# Editing a nanobody against a bacterial ABM domain-containing protein

The target is an ABM domain-containing protein from bacteria.

Target sequence: MLVITRFRVHDVEGFRDRAAAALEVFQARKGFLAADLERNLDDEELWVLVTRWRDVGSYRRALQGYESKLVVVPLLSEAFDEPSAYEDPALL

Starting nanobody sequence: EVQLVESGGGVVQPGRSLRLSCAASGFTLSKYDMHWVRQAPGKGLEWIGNIDSDGSTDYNPSLKSLVTISRDDSTNTLYLQMNSLRAEDTAIYYCARIPSGDGDDDKYFRIYWGKGTLVTVSS

Co-folded model of the target and the binder:
Amino acid sequence: MLVITRFRVHDVEGFRDRAAAALEVFQARKGFLAADLERNLDDEELWVLVTRWRDVGSYRRALQGYESKLVVVPLLSEAFDEPSAYEDPALL
Amino acid sequence: EVQLVESGGGVVQPGRSLRLSCAASGFTLSKYDMHWVRQAPGKGLEWIGNIDSDGSTDYNPSLKSLVTISRDDSTNTLYLQMNSLRAEDTAIYYCARIPSGDGDDDKYFRIYWGKGTLVTVSS
Repeated sequence: MLVITRFRVHDVEGFRDRAAAALEVFQARKGFLAADLERNLDDEELWVLVTRWRDVGSYRRALQGYESKLVVVPLLSEAFDEPSAYEDPALL
Repeated sequence: EVQLVESGGGVVQPGRSLRLSCAASGFTLSKYDMHWVRQAPGKGLEWIGNIDSDGSTDYNPSLKSLVTISRDDSTNTLYLQMNSLRAEDTAIYYCARIPSGDGDDDKYFRIYWGKGTLVTVSS
């Protein structure tokens, strides 16, 4: 299961710190597989956070809990308001 | 269509109280984990608290004595009560819907954000 979130970033240092803290929380969660934080090559203010999860339930649970509310949810509020969750089409 | 619209922001004097509203449309608000966050000028976003589908609330420890989250299911509206406001509470306040539980009725995994309402605490 794949989650893609995009950000318009004006304060790179502050954003990188907040993103690193959120990824530490995610990395400790059951079913977390991988994450990539990357900057767009044509637009320096456009960033993407890609996370991979074992299943949809793992991702939903990773958004819950005290640490996620303090650190992850605030970061995700900075993202573009767009669909972010993707599933293997073989499950259709 | 899922929409969240905050209201009730404005200029208030220090020490006063203010209640913010978040009107939800396109879904039943009480079925979801609903959150309040804020962003002060020049600061990162700060989580204020949430109300879960069972009515349980949880708060940022630094704000717990100053805020109360509630909802009115008959009007599908989320509330944030803020007391003893200080200049440092000046921020844009946002409500959000987070995917909740393993329920079969939750077909969407998107986090929905309101557009925010500005609160300015000024003497």

All structures and binding effects here are computed rather than measured.

## 1. S100W/D102S/F109W

The S100W/D102S/F109W variant is predicted to bind more loosely than the starting design, which remains the template, the best design so far. In the template's CDR3, S100 grazes target Q64, D102 forms a salt bridge with target R61, and F109 rests against target V56, R60 and A85. The variant cannot be placed reliably on the target. Two bulky tryptophans may crowd the loop, but no single edit can be blamed.

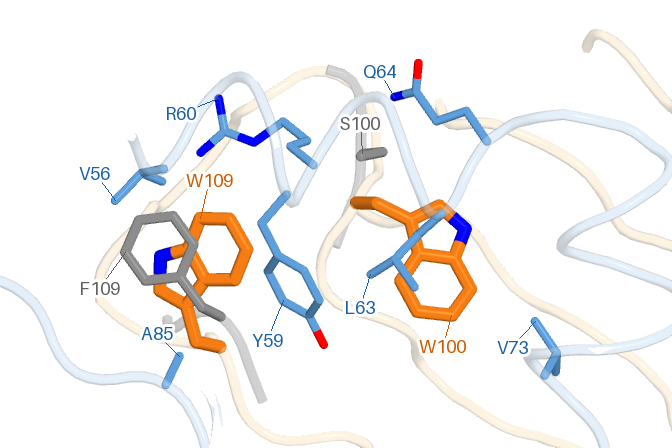
F109W and S100W, with old side chains in gray, new ones in orange, and target residues including V56, R60, Q64 and A85 in blue. Each close-up shows one of several predicted models, with close polar atoms joined by dashes; the discussion ignores those that don't recur across predictions.

## 2. D33N/F109W

The D33N/F109W pair compromises predicted affinity and is dropped. D33N removes a CDR1 charge at the edge of target Q64, while F109W again enlarges the ring facing target V56, R60 and A85. No dependable complex emerges. Both failures share F109W, hinting that tryptophan is too large here.

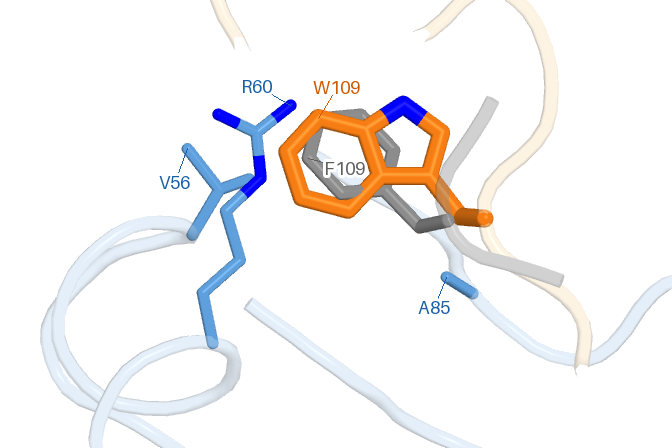
F109W beside target V56, R60 and A85.

## 3. D33A/H35E/D58Q

Variant D33A/H35E/D58Q shows a loss in computed affinity, so the template stands. Binder H35 in CDR1 lies against target K69, and D58 in CDR2 pairs with that lysine's charge while touching target Y66. Glutamine cannot keep the salt bridge, and a new acid at 35 apparently does not compensate, although the variant's binding mode is too uncertain to confirm this.

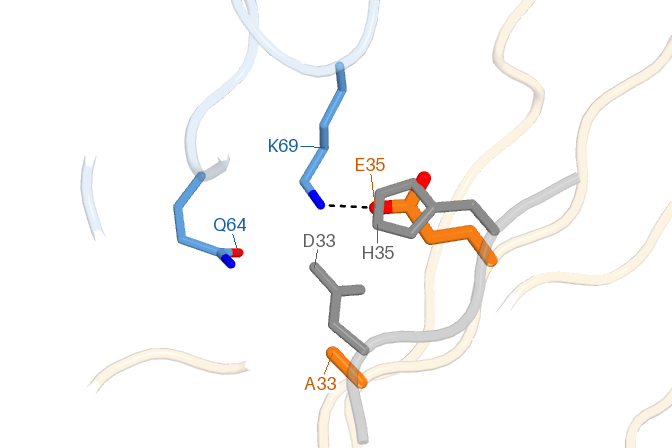
H35E and D33A with target Q64 and K69.

## 4. H35Y/P99A/F109L

With H35Y/P99A/F109L in place, predicted binding stays about level, and the template is unchanged. Binder Y35 still meets target K69, and L109 covers the same patch as phenylalanine, suggesting that an aromatic ring is unnecessary there. In CDR3, A99 gives up proline's contact with target L63 and its backbone hydrogen bond to target Q64. The salt bridge from binder D102 also goes, so these losses are either cheap or offset.

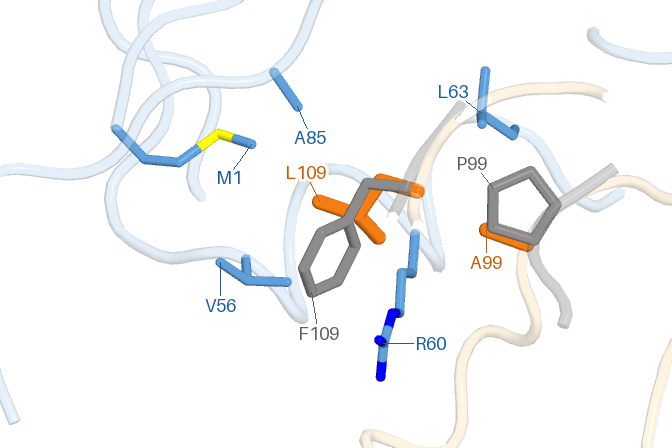
F109L and P99A among target V56, R60, L63 and A85.

## 5. S100A/G101A/F109L

Once S100A/G101A/F109L is introduced, the modelled interaction strengthens, and this variant becomes the template. A backbone hydrogen bond to target R60 shifts from binder position 101 to 100, and A101 settles against target R61 and Q64. Binder L109 keeps its patch, while D102 again loses its salt bridge. Replacing glycine with alanine may steady the loop and add packing surface, but this step does not separate the three edits.

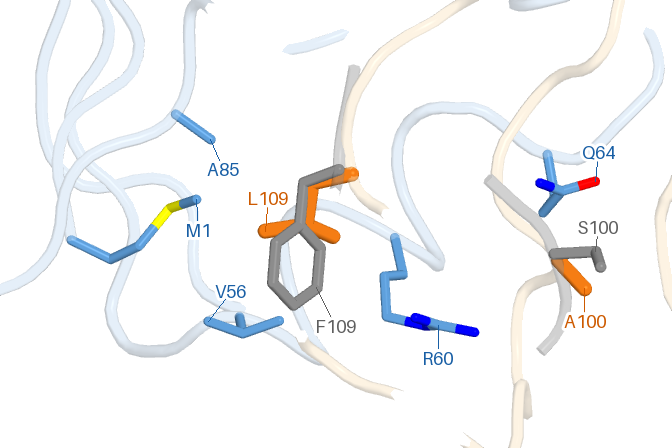
F109L and S100A near target V56, R60, Q64 and A85.

## 6. D105L/R110K

Engineered into the template, D105L/R110K loosens predicted binding and is discarded. In CDR3, L105 loses the backbone hydrogen bond that aspartate makes to target R60. Binder K110 keeps the salt bridge with target D81, but lacks arginine's hydrogen bond to that residue's backbone and its packing against target E82 and P83. Charge alone seems not to satisfy this site, though either edit could cause the loss.

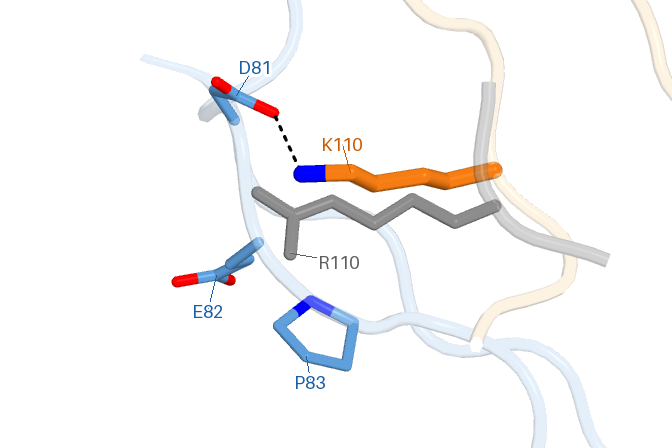
R110K facing target D81, E82 and P83.

## 7. D33L/G103Y

The D33L/G103Y binder is expected to be looser than the template and is not kept. Binder L33 only brushes target Q64, and Y103 in CDR3 finds no lasting partner. Elsewhere, binder A101 leaves target Q64, although D58 regains its salt bridge to target K69. The added hydrophobic bulk appears to buy no packing.

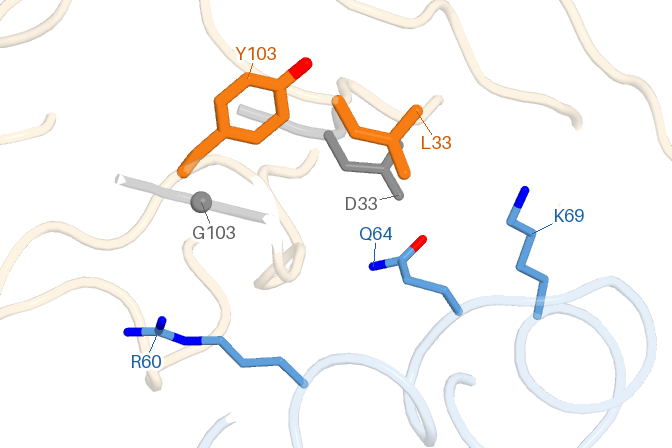
D33L and G103Y with target R60, Q64 and K69.

## 8. I98L

The I98L edit leaves predicted affinity about the same and is not adopted at this step. Isoleucine at this CDR3 position touches target L63 and V73, whereas leucine reaches only V73. Its contact with L63 therefore seems dispensable.

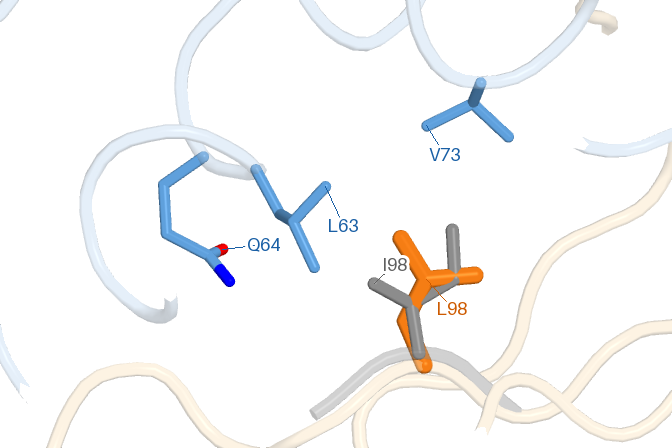
I98L alongside target L63, Q64 and V73.

## 9. R110Q

Variant R110Q shows a gain in computed affinity and becomes the template. Glutamine gives up the salt bridge but hydrogen-bonds to target D81 and still lies along E82 and P83. Elsewhere, binder D33, D58 and K107 gain polar links to target Q64, K69 and R60 respectively, while binder I111 slips off target L76. Compared with lysine in step 6, this suggests that hydrogen bonding and fit matter more here than positive charge.

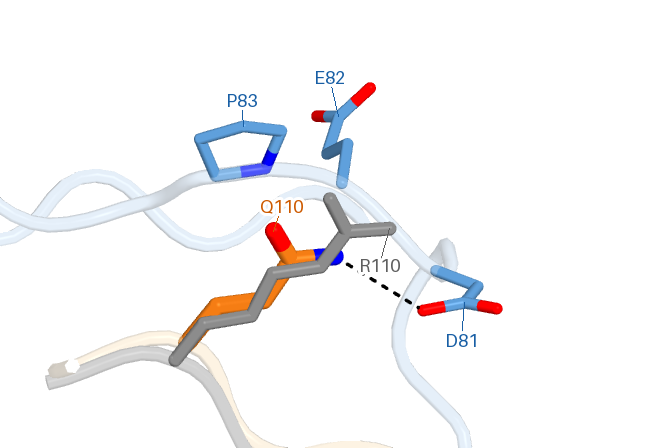
R110Q next to target D81, E82 and P83.

## 10. I98L/Y108G

With I98L/Y108G in place, predicted binding rises sharply, and both edits enter the template. The contacts do not explain it: binder L98 only skims target V73, and CDR3 position 108 has no stable contact before or after. Since I98L alone is neutral on an earlier template, Y108G or the combination is the likely cause. Glycine may permit a loop shape that tyrosine hinders.

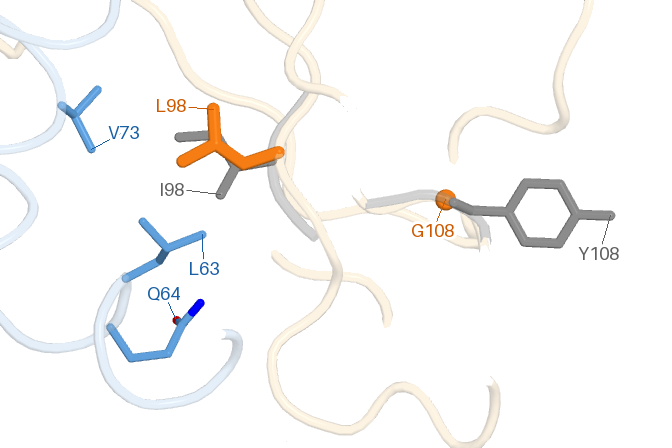
I98L and Y108G with target L63, Q64 and V73.

## 11. A101G/Q110R

Once A101G/Q110R restores two starting residues, the modelled interaction weakens greatly, so the template stays. Without its methyl group, binder position 101 no longer sits firmly against target Q64. Binder R110 recovers its salt bridge to target D81, while D58 loses a hydrogen bond to target Y66. Step 9 implicates the arginine, and glycine's flexibility may add to the cost.

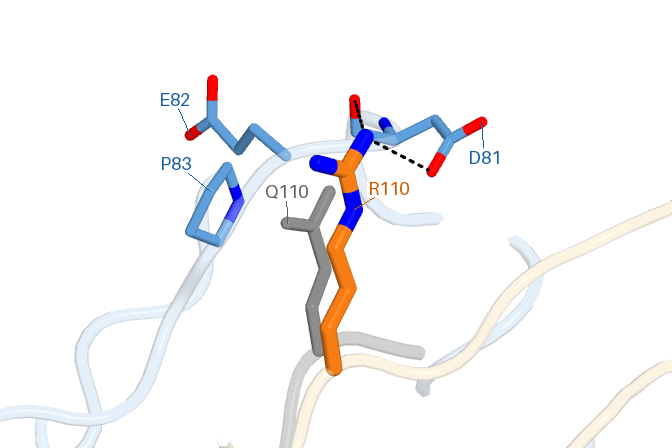
Q110R opposite target D81, E82 and P83.

## 12. L29I/D33T/A101P

Built into the template, L29I/D33T/A101P loosens predicted binding by a wide margin and is rejected. In CDR1, position 29 has no persistent target contact either way, and T33 loses a faint touch on target Q64. Binder P101 still meets Q64, while D58 loses its hydrogen bond to target Y66. These modest changes hardly explain so large a drop, which may reflect altered loop shapes.

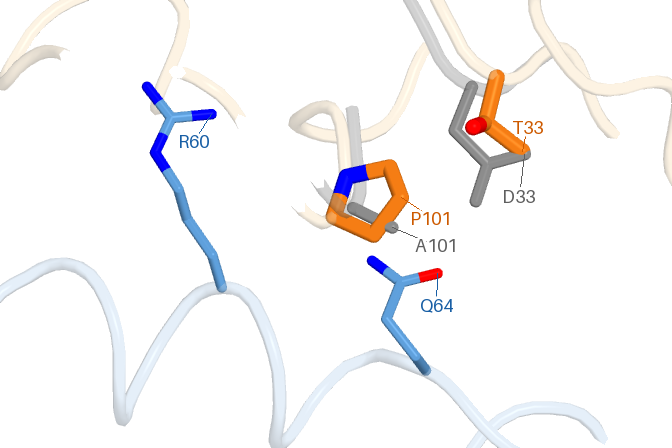
A101P and D33T near target R60 and Q64.

## 13. Y112F

The Y112F binder is predicted to be on par with the template, which is retained. Either ring at this CDR3 position only grazes target D81, so the hydroxyl seems unimportant. Binder I111 regains contact with target L76, to no evident benefit.

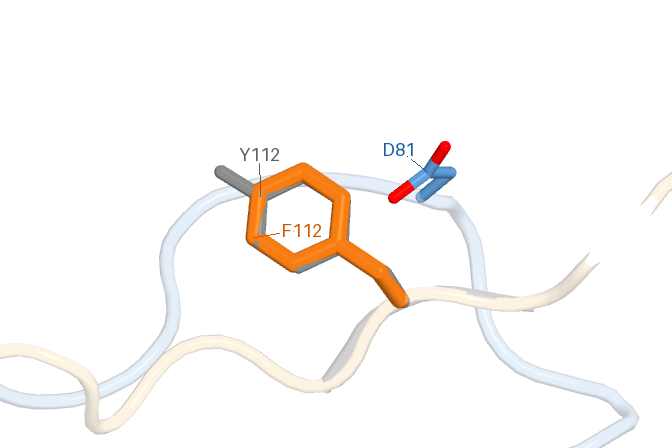
Y112F beside target D81.

## 14. L98N/A101Y

The L98N/A101Y pair severely compromises predicted affinity and is set aside. No reliable bound structure is available to inspect. Asparagine may be too polar beside target V73, and tyrosine may be too big for the space alanine fills against target Q64.

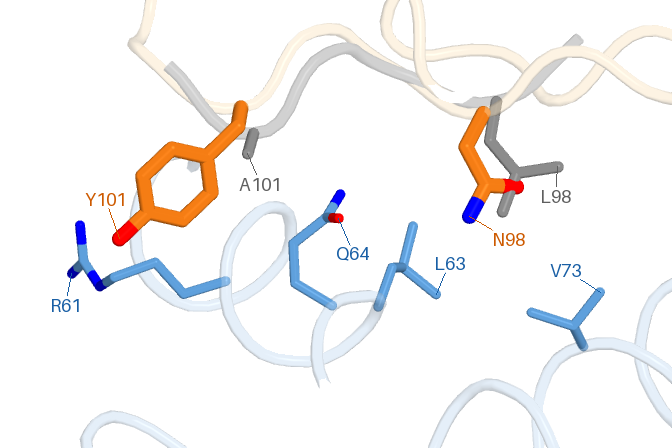
A101Y and L98N among target R61, L63, Q64 and V73.

## 15. P99V/A101G/Q110R

Variant P99V/A101G/Q110R shows a large loss in computed affinity, and the template holds. Binder V99 keeps contact with target R60 but trades L63 for Q64, and binder K107 and L109 both lose their hold on R60. The other two edits already cost heavily in step 11, so valine offers no rescue, but its own effect is unclear.

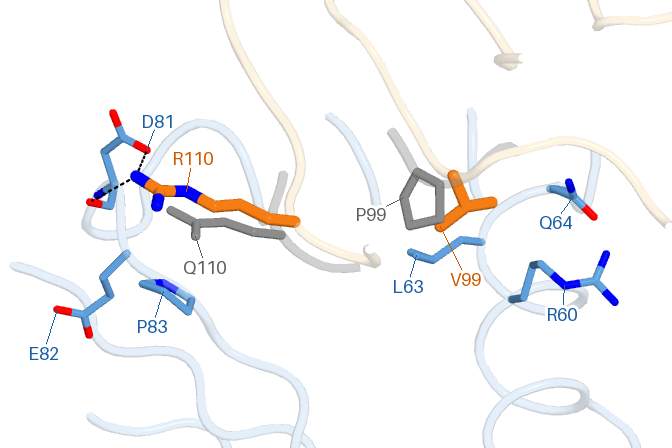
Q110R and P99V with target R60, L63, Q64, D81, E82 and P83.

## 16. A100S/A101P/I111L

With A100S/A101P/I111L in place, predicted binding stays roughly level, and the template is kept. Binder S100 preserves the backbone hydrogen bond to target R60, P101 rests on target Q64, and L111 reaches target L76. Proline is tolerated in this company, which shifts suspicion for step 12 toward L29I or D33T.

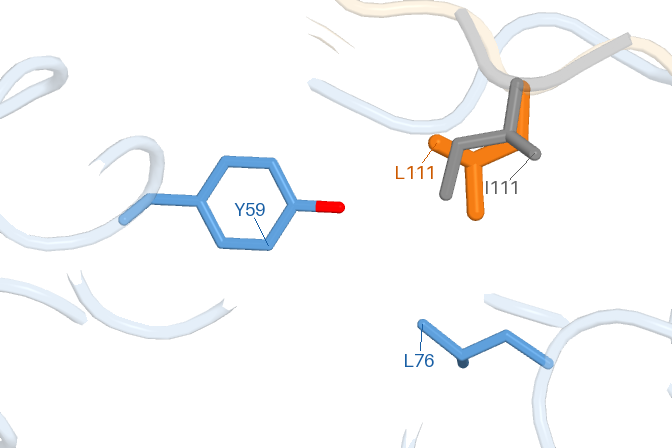
I111L near target Y59 and L76.

## The resulting design

The best design is the template from step 10. It carries I98L/S100A/G101A/Y108G/F109L/R110Q, all in CDR3, and is predicted to bind far better than the start.

Final sequence: EVQLVESGGGVVQPGRSLRLSCAASGFTLSKYDMHWVRQAPGKGLEWIGNIDSDGSTDYNPSLKSLVTISRDDSTNTLYLQMNSLRAEDTAIYYCARLPAADGDDDKGLQIYWGKGTLVTVSS

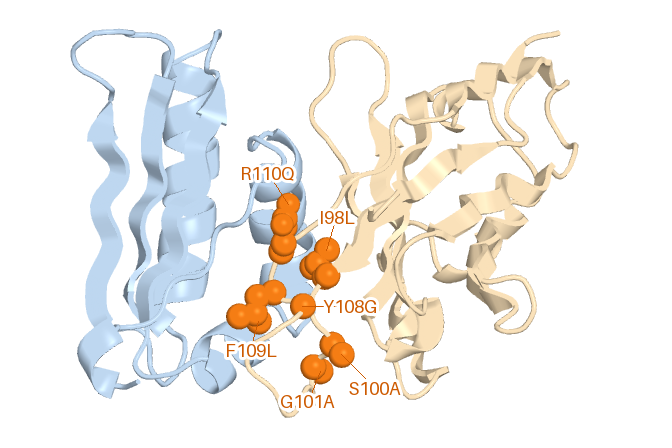
The final complex, with the target in pale blue, the binder in pale orange, and side chains that differ from the start as orange spheres.

## What this target wants from a binder

The predictions favor a CDR3 that offers its backbone to target R60, here through binder A100, D105 and K107, with D105 adding a salt bridge. They favor compact side chains at binder 100 and 101, and leucine at 109 against target V56, R60 and A85. At binder 110, neutral glutamine is preferred to arginine along target D81, E82 and P83, the one gain traced to a single edit. Glycine at 108, together with leucine at 98, is strongly favored, perhaps through loop shape.

The rest of the modelled interface uses starting residues. Binder H35, N50 and acidic D58 surround target K69, while the hydrophobic framework residues L45, W47, P61 and W113 cover target Y66, L70, P74, L76 and S77.

The predictions disfavor variants with tryptophan at binder 100 or 109, glycine or tyrosine at 101, asparagine at 98, or replacements of D33, D58 or D105, though all of that evidence comes from combined edits. They also argue against restoring a positive charge at 110 merely to make a salt bridge.